# Refining a nanobody against a Pseudomonas DUF2846 domain-containing protein

Target sequence: MKRTVGLLALIGALHGCASVPMGDQATDNEMKRFGTIPDMSRIYIYRNETMGAAIKMTVTIDGRVIGATAANTYLVADVPAGPHTIGSDAENLTMLKVNTLPGKNIYVWQEVKMGFGYARSQLHLVPEAEGKEGVLETKLASSL

Starting nanobody sequence: EVQLVESGGGLVQAGGSLRLSCVASGITFGINFMAWYRQPPGNERDWVATIQGEGLYYADSVKGRFTVSRDNAKNTLYLQMNSLEPEDTATYYCWDPKKLIWGQGTLVTVSS

Predicted starting complex, target first:
Amino acid sequence: MKRTVGLLALIGALHGCASVPMGDQATDNEMKRFGTIPDMSRIYIYRNETMGAAIKMTVTIDGRVIGATAANTYLVADVPAGPHTIGSDAENLTMLKVNTLPGKNIYVWQEVKMGFGYARSQLHLVPEAEGKEGVLETKLASSL
Amino acid sequence: EVQLVESGGGLVQAGGSLRLSCVASGITFGINFMAWYRQPPGNERDWVATIQGEGLYYADSVKGRFTVSRDNAKNTLYLQMNSLEPEDTATYYCWDPKKLIWGQGTLVTVSS
Repeated sequence: MKRTVGLLALIGALHGCASVPMGDQATDNEMKRFGTIPDMSRIYIYRNETMGAAIKMTVTIDGRVIGATAANTYLVADVPAGPHTIGSDAENLTMLKVNTLPGKNIYVWQEVKMGFGYARSQLHLVPEAEGKEGVLETKLASSL
Repeated sequence: EVQLVESGGGLVQAGGSLRLSCVASGITFGINFMAWYRQPPGNERDWVATIQGEGLYYADSVKGRFTVSRDNAKNTLYLQMNSLEPEDTATYYCWDPKKLIWGQGTLVTVSS
């Protein structure tokens, strides 16, 4: 069973060794087509760092928990167009207010700042090209 | 160890009010982040309200009728429920999203 141990380690590395539940591959593939919804906005929240793999960060939209991220994961949510507040809970709680437009996706980078014995986060609204690239580096985590 | 205990549920007539309490023992509320959920009989657990930092957030079905608040001196989360309707009948839970800890729930029954 030595091949199985090696495979498990490789699988863990490919999925970022996350301690969060992972989304299914078909949904990950579909979300990575970056489709739009005419009357809604799709919000991508991603972490594309390789450090902090054991650190989970809870993500909220308008106070509702949508899931948790780990290193090299993303979450996605569809919301009505208009004002929204995105939250990231780690050692600190950070909030980002955005105003979304119908049929437009937005991309939020969840920056992880590692310190000695702690991890903090900060949220950034990023340009579409940068956001798509960042999401493509990651894998879908399960939504709650 | 962290425990969440809800109270204040009961039977109330439609149009009435109740205040639910959730006492958190063994912790301060994390970085000021807790939520109320409810589970109607035979249904899934639904989000109701969240206090997150200075932000107060509500499900559309309860906006304007329910108010979430916190008393840090008592480590207690509150849900003030006004203008109750029969569809508000549910077991109400408080939730610590950071610790992933649920309370045991308190039953609210709203009669016609």

The site lay mostly on the target's strands. Binder Phe33 (CDR1) rested on target Thr58, Thr60 and Asp89, while CDR2 reached target Gly63, Leu93 and Met95, and CDR3 met target Val65 and Ala90. Numbering is sequential along each chain, without an antibody scheme.

All structures and binding changes here were computed by a predictive model, not measured. Each trial modified the best design so far, called the incumbent.

## Trial 1: Gly53→Ile and Tyr57→Ser

In CDR2, Gly53 grazed target Leu93, and Tyr57 lay against target Asp62, Gly63 and Met95. Once both mutations were made, the binder was predicted to grip far more loosely than the incumbent. No reliable pose emerged; losing the ring or crowding position 53 could have been responsible.

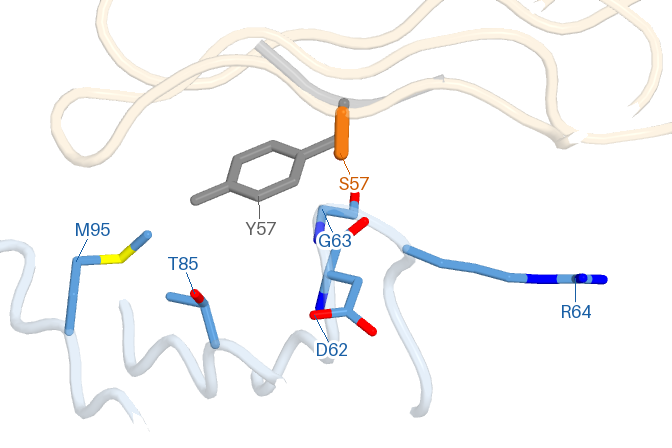
Tyr57→Ser overlaid on the earlier pose, with the old side chain gray, the new one orange, and target residues, including Asp62, Gly63 and Met95, blue. Here and below, any dashes link polar atoms that lie close in one sampled model; the description keeps to bonds found in a majority of the models.

## Trial 2: Phe33→Trp and Gly53→Thr

Binder Phe33 covered target Thr58, Thr60 and Asp89, while binder Gly53 brushed target Leu93. Introducing this pair gave much looser predicted binding. The model could not place the variant confidently, perhaps because one or both larger side chains lacked room.

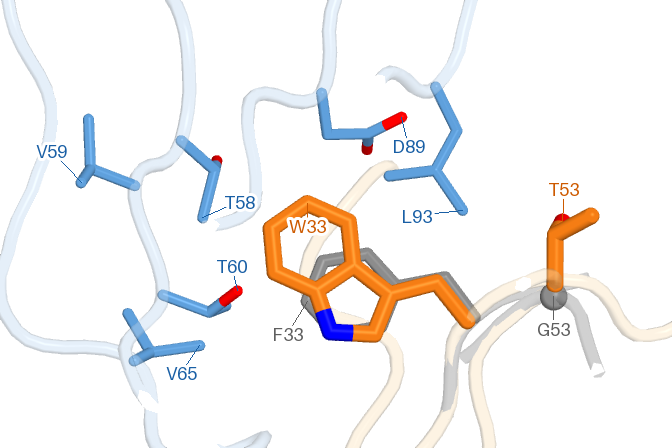
Phe33→Trp and Gly53→Thr overlaid on the earlier pose, near target Thr58, Thr60, Asp89 and Leu93.

## Trial 3: Tyr57→Phe

This mutation removed the hydroxyl from the ring facing target Asp62, Gly63 and Met95. Carrying it, the binder was improved in predicted binding and became the incumbent. Phe57 kept those contacts and added target Thr85, suggesting that a less polar ring settled better here.

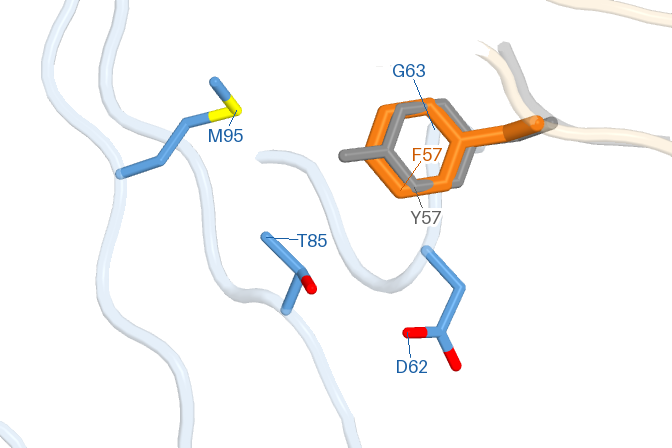
Tyr57→Phe beside target Asp62, Gly63, Thr85 and Met95.

## Trial 4: Pro97→Asp

In CDR3, Pro97 leaned on target Val65. Computed affinity after the mutation was sharply reduced, so the incumbent stayed. Asp97 instead touched target Thr58 and sat near target Asp89. Repulsion between the acids, or the loss of proline's rigidity, may have gone uncompensated in this design.

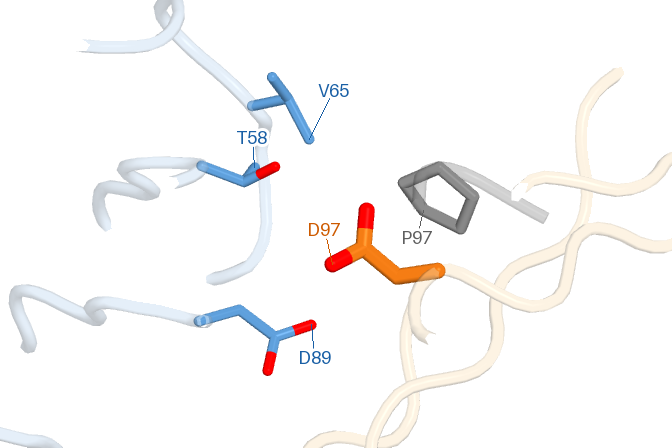
Pro97→Asp with target Thr58, Val65 and Asp89.

## Trial 5: Gly55→Glu

Gly55, in CDR2, only skimmed target Met95. The change left the modelled hold neither appreciably tighter nor looser, and was not kept. Glu55 rested on target Met95 and formed a salt bridge with target Lys97, but the binder's framework Trp47 lost contact with target Gly63. That loss, or the cost of stripping water from the charges, may have offset the gains.

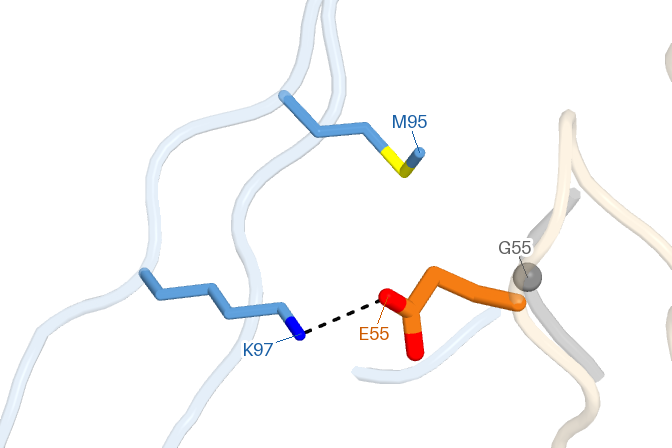
Gly55→Glu with target Met95 and Lys97.

## Trial 6: Gly55→Asp and Phe57→Leu

Binder Gly55 lightly touched target Met95, which binder Phe57 contacted along with target Asp62, Gly63 and Thr85. With both replaced, the nanobody became a far weaker predicted binder, lacking a dependable pose. Leucine may have been a poor substitute for a flat ring, though the aspartate could also have contributed.

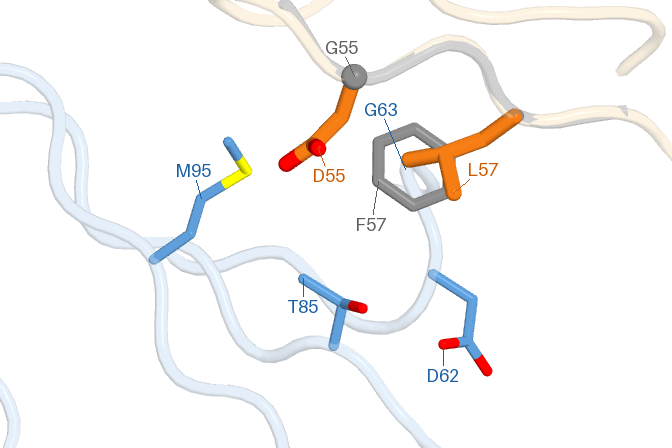
Phe57→Leu and Gly55→Asp overlaid on the earlier pose, beside target Asp62, Gly63, Thr85 and Met95.

## Trial 7: Thr50→Val and Lys98→Arg

Both original residues hydrogen-bonded to the target's backbone: binder Thr50 at Gly63, and binder Lys98 at Ala90. Once they were exchanged, the binder was expected to grip much more loosely than the incumbent. Its placement was uncertain. Valine lacks threonine's hydroxyl and arginine has a broader tip than lysine, so either bond might have suffered.

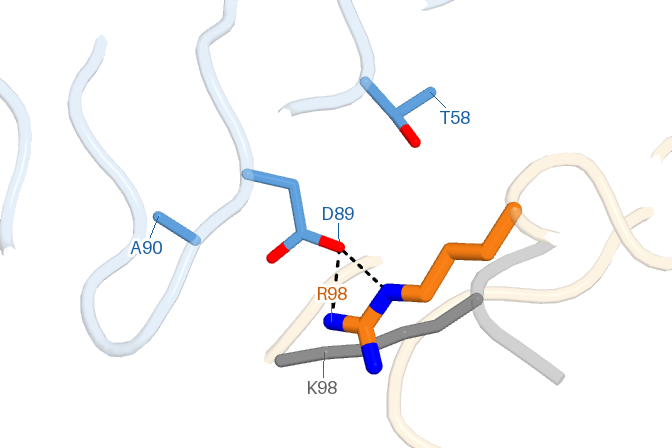
Lys98→Arg near target Thr58, Asp89 and Ala90.

## Trial 8: Gln52→Met and Pro97→Asp

In CDR2, Gln52 hydrogen-bonded to target Thr60 and lay across it and target Leu93 and Met95; binder Pro97 touched target Val65. Introducing both mutations produced tighter predicted binding and a new incumbent.

Met52 kept the packing without the hydrogen bond. Binder Asp97 hydrogen-bonded to target Thr58 and pressed against it and the like-charged Asp89. Binder Lys98 gained a bond to the backbone of target Glu91, while binder Trp95 left target Val65. Only Met52 distinguished this variant from that of trial 4, so it accounted for the reversal, probably by suiting its nonpolar neighbours. Whether Asp97 helped alongside it remained unknown.

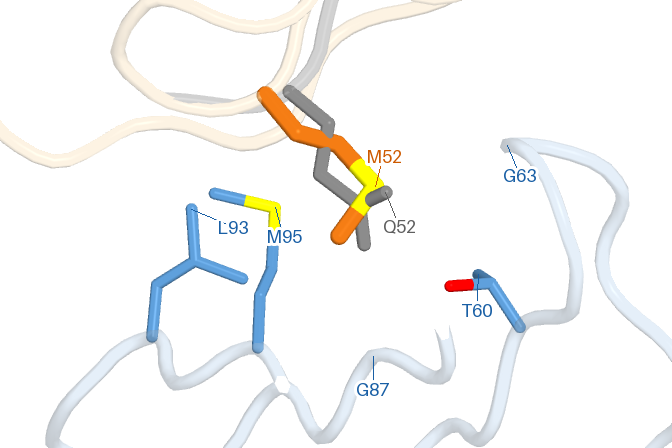
Gln52→Met among target Thr60, Leu93 and Met95.

## Trial 9: Phe33→Trp

Binder Phe33 now sat against target Thr60, Val65 and Asp89. Carrying tryptophan there, the binder was severely impaired in predicted binding relative to the incumbent. No trustworthy pose was available, but this single mutation suggested that the larger ring did not fit.

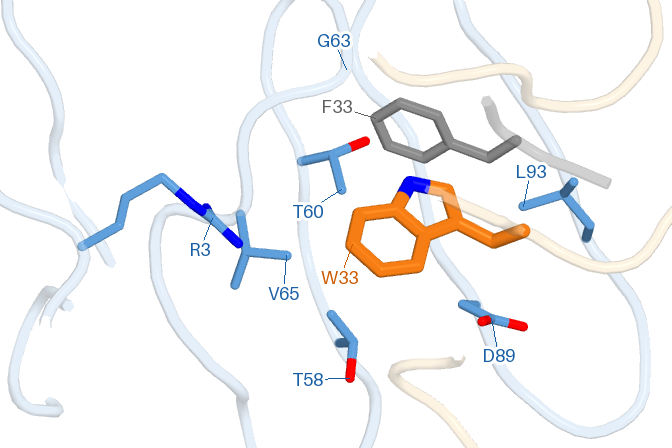
Phe33→Trp with target Thr58, Thr60, Val65 and Asp89.

## Trial 10: Gly53→Glu

Binder Gly53 still made only glancing contact with target Leu93. Predicted affinity after the mutation was greatly reduced, and the pose was unresolved. Together with trials 1 and 2, this suggested that the loop needed glycine's small size or backbone freedom.

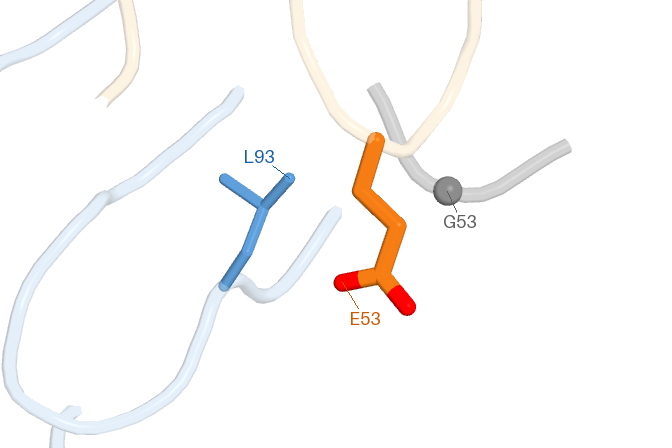
Gly53→Glu beside target Leu93.

## Trial 11: Asn32→Arg and Lys98→Arg

In CDR1, Asn32 brushed target Leu93. Binder Lys98 now formed a salt bridge with target Asp89 and hydrogen bonds to the target backbone at Ala90 and Glu91. The effect of the pair was a looser computed hold, and the incumbent remained.

The pose shifted. Binder Arg32 bonded to the backbone of target Glu91, and binder Phe33, Met52 and Phe57 picked up target Thr58, Gly87 and Met95, respectively. Yet Arg98 scarcely reached lysine's former partners, a loss that plausibly outweighed these additions.

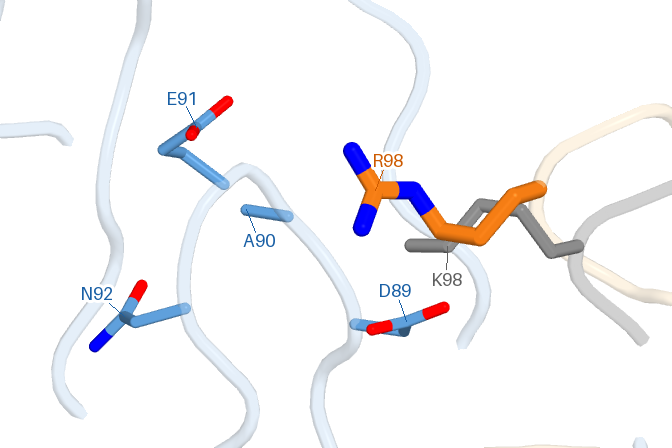
Lys98→Arg with target Asp89, Ala90 and Glu91.

## Trial 12: Ile31→Leu and Phe33→Ile

Within CDR1, Ile31 just reached target Leu93, and Phe33 covered target Thr60, Val65 and Asp89. Once mutated, the nanobody became a much weaker binder in the model.

Leu31 remained peripheral, while Ile33 met target Asp89 and Leu93. Binder Trp95 regained target Val65, but binder Lys98 lost its bond to target Glu91. Removing the ring from target Thr60 and Val65 was a plausible cause, although neither mutation was tested alone.

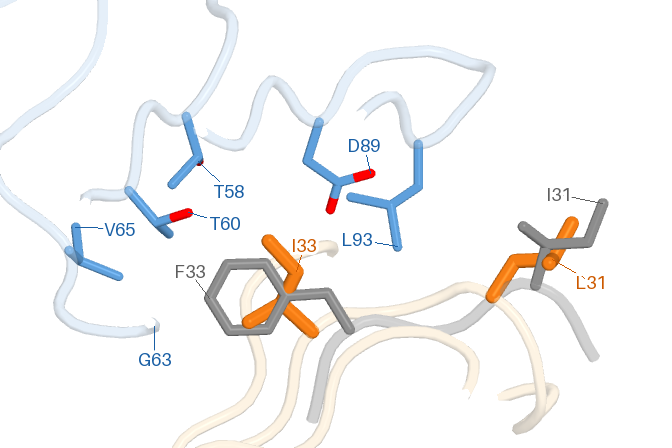
Phe33→Ile and Ile31→Leu near target Thr60, Val65, Asp89 and Leu93.

## Trial 13: Asn32→Tyr and Lys98→Ile

Binder Asn32 grazed target Leu93, while binder Lys98 engaged target Asp89, Ala90 and Glu91. With these mutations made, the predicted grip was far looser than the incumbent's. Tyr32 settled against target Leu93, but Ile98 found no lasting partner. The added packing apparently could not replace lysine's charge and hydrogen bonds.

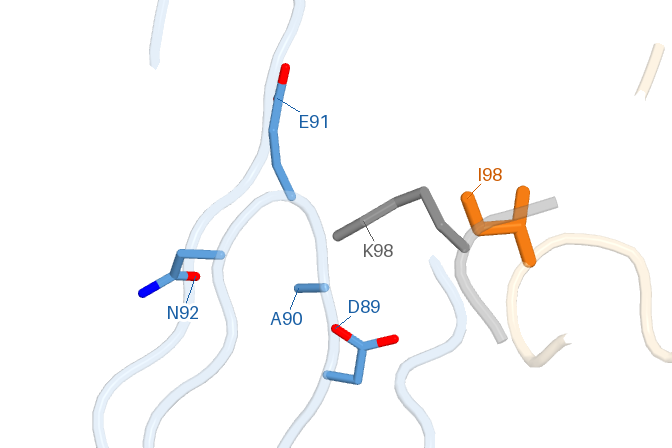
Lys98→Ile with target Asp89, Ala90 and Glu91.

## Trial 14: Gly55→Glu and Leu100→Glu

Neither Gly55 in CDR2 nor Leu100 in CDR3 consistently touched the target in the incumbent. Introducing both glutamates yielded tighter predicted binding, and this variant took over.

Glu55 again met target Met95 and paired with target Lys97, while Glu100 formed a salt bridge with target Lys56. Complementary charges likely helped. Glu55 alone had made little difference in an earlier design, but Glu100 was never isolated, so the credit stayed with the pair.

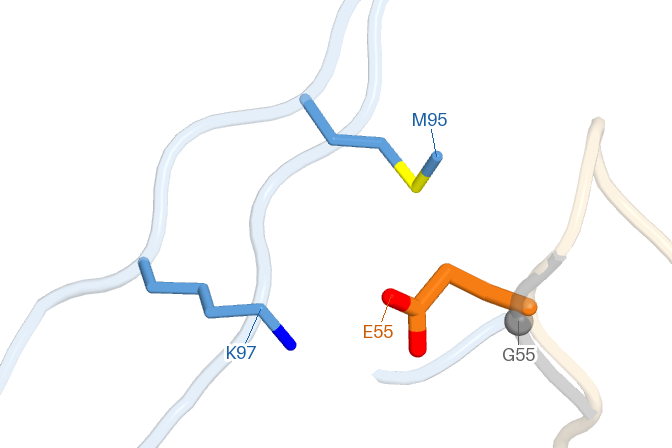
Gly55→Glu beside target Met95 and Lys97.

## Trial 15: Thr50→His and Lys98→Leu

Binder Thr50 touched target Gly63 and bonded to its backbone; binder Lys98 held target Asp89, Ala90 and Glu91. Carrying both replacements, the binder was greatly impaired in computed binding, with no convincing pose. Histidine's bulk or leucine's lack of charge might have disrupted these polar contacts.

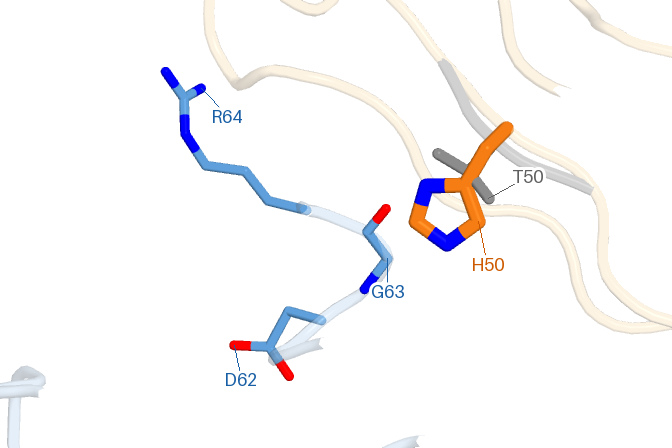
Thr50→His overlaid on the earlier pose, near target Asp62, Gly63 and Arg64.

## What the predictions favored

The best design came from trial 14 and was predicted to bind far better than the starting nanobody. It carried Gln52→Met, Gly55→Glu, Tyr57→Phe, Pro97→Asp and Leu100→Glu.

Final sequence: EVQLVESGGGLVQAGGSLRLSCVASGITFGINFMAWYRQPPGNERDWVATIMGEELFYADSVKGRFTVSRDNAKNTLYLQMNSLEPEDTATYYCWDDKKEIWGQGTLVTVSS

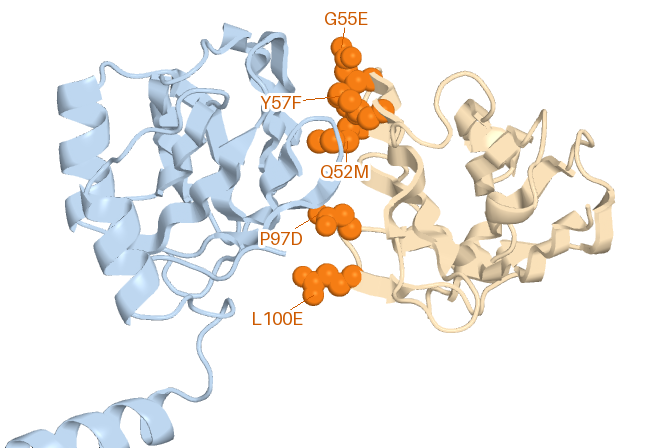
The final complex, with the target pale blue, the binder pale orange and the mutated side chains as orange spheres.

The predictions favored a nonpolar centre on the binder: Phe33 over target Thr60 and Val65, Met52 against target Leu93 and Met95, Phe57 beside target Gly63 and Thr85, and the unaltered Trp47 on target Gly63 and Arg64.

Around it, they favored binder Thr50 bonding to the target backbone, binder Lys98 at the acidic stretch from target Asp89 to Glu91, and binder Glu55 and Glu100 together facing target Lys97 and Lys56. Binder Asp97 was accommodated only alongside Met52.

The binder changes to avoid were resizing Phe33, removing the ring at position 57, adding a side chain at Gly53, and replacing Thr50 or Lys98, though much of that evidence came from paired mutations.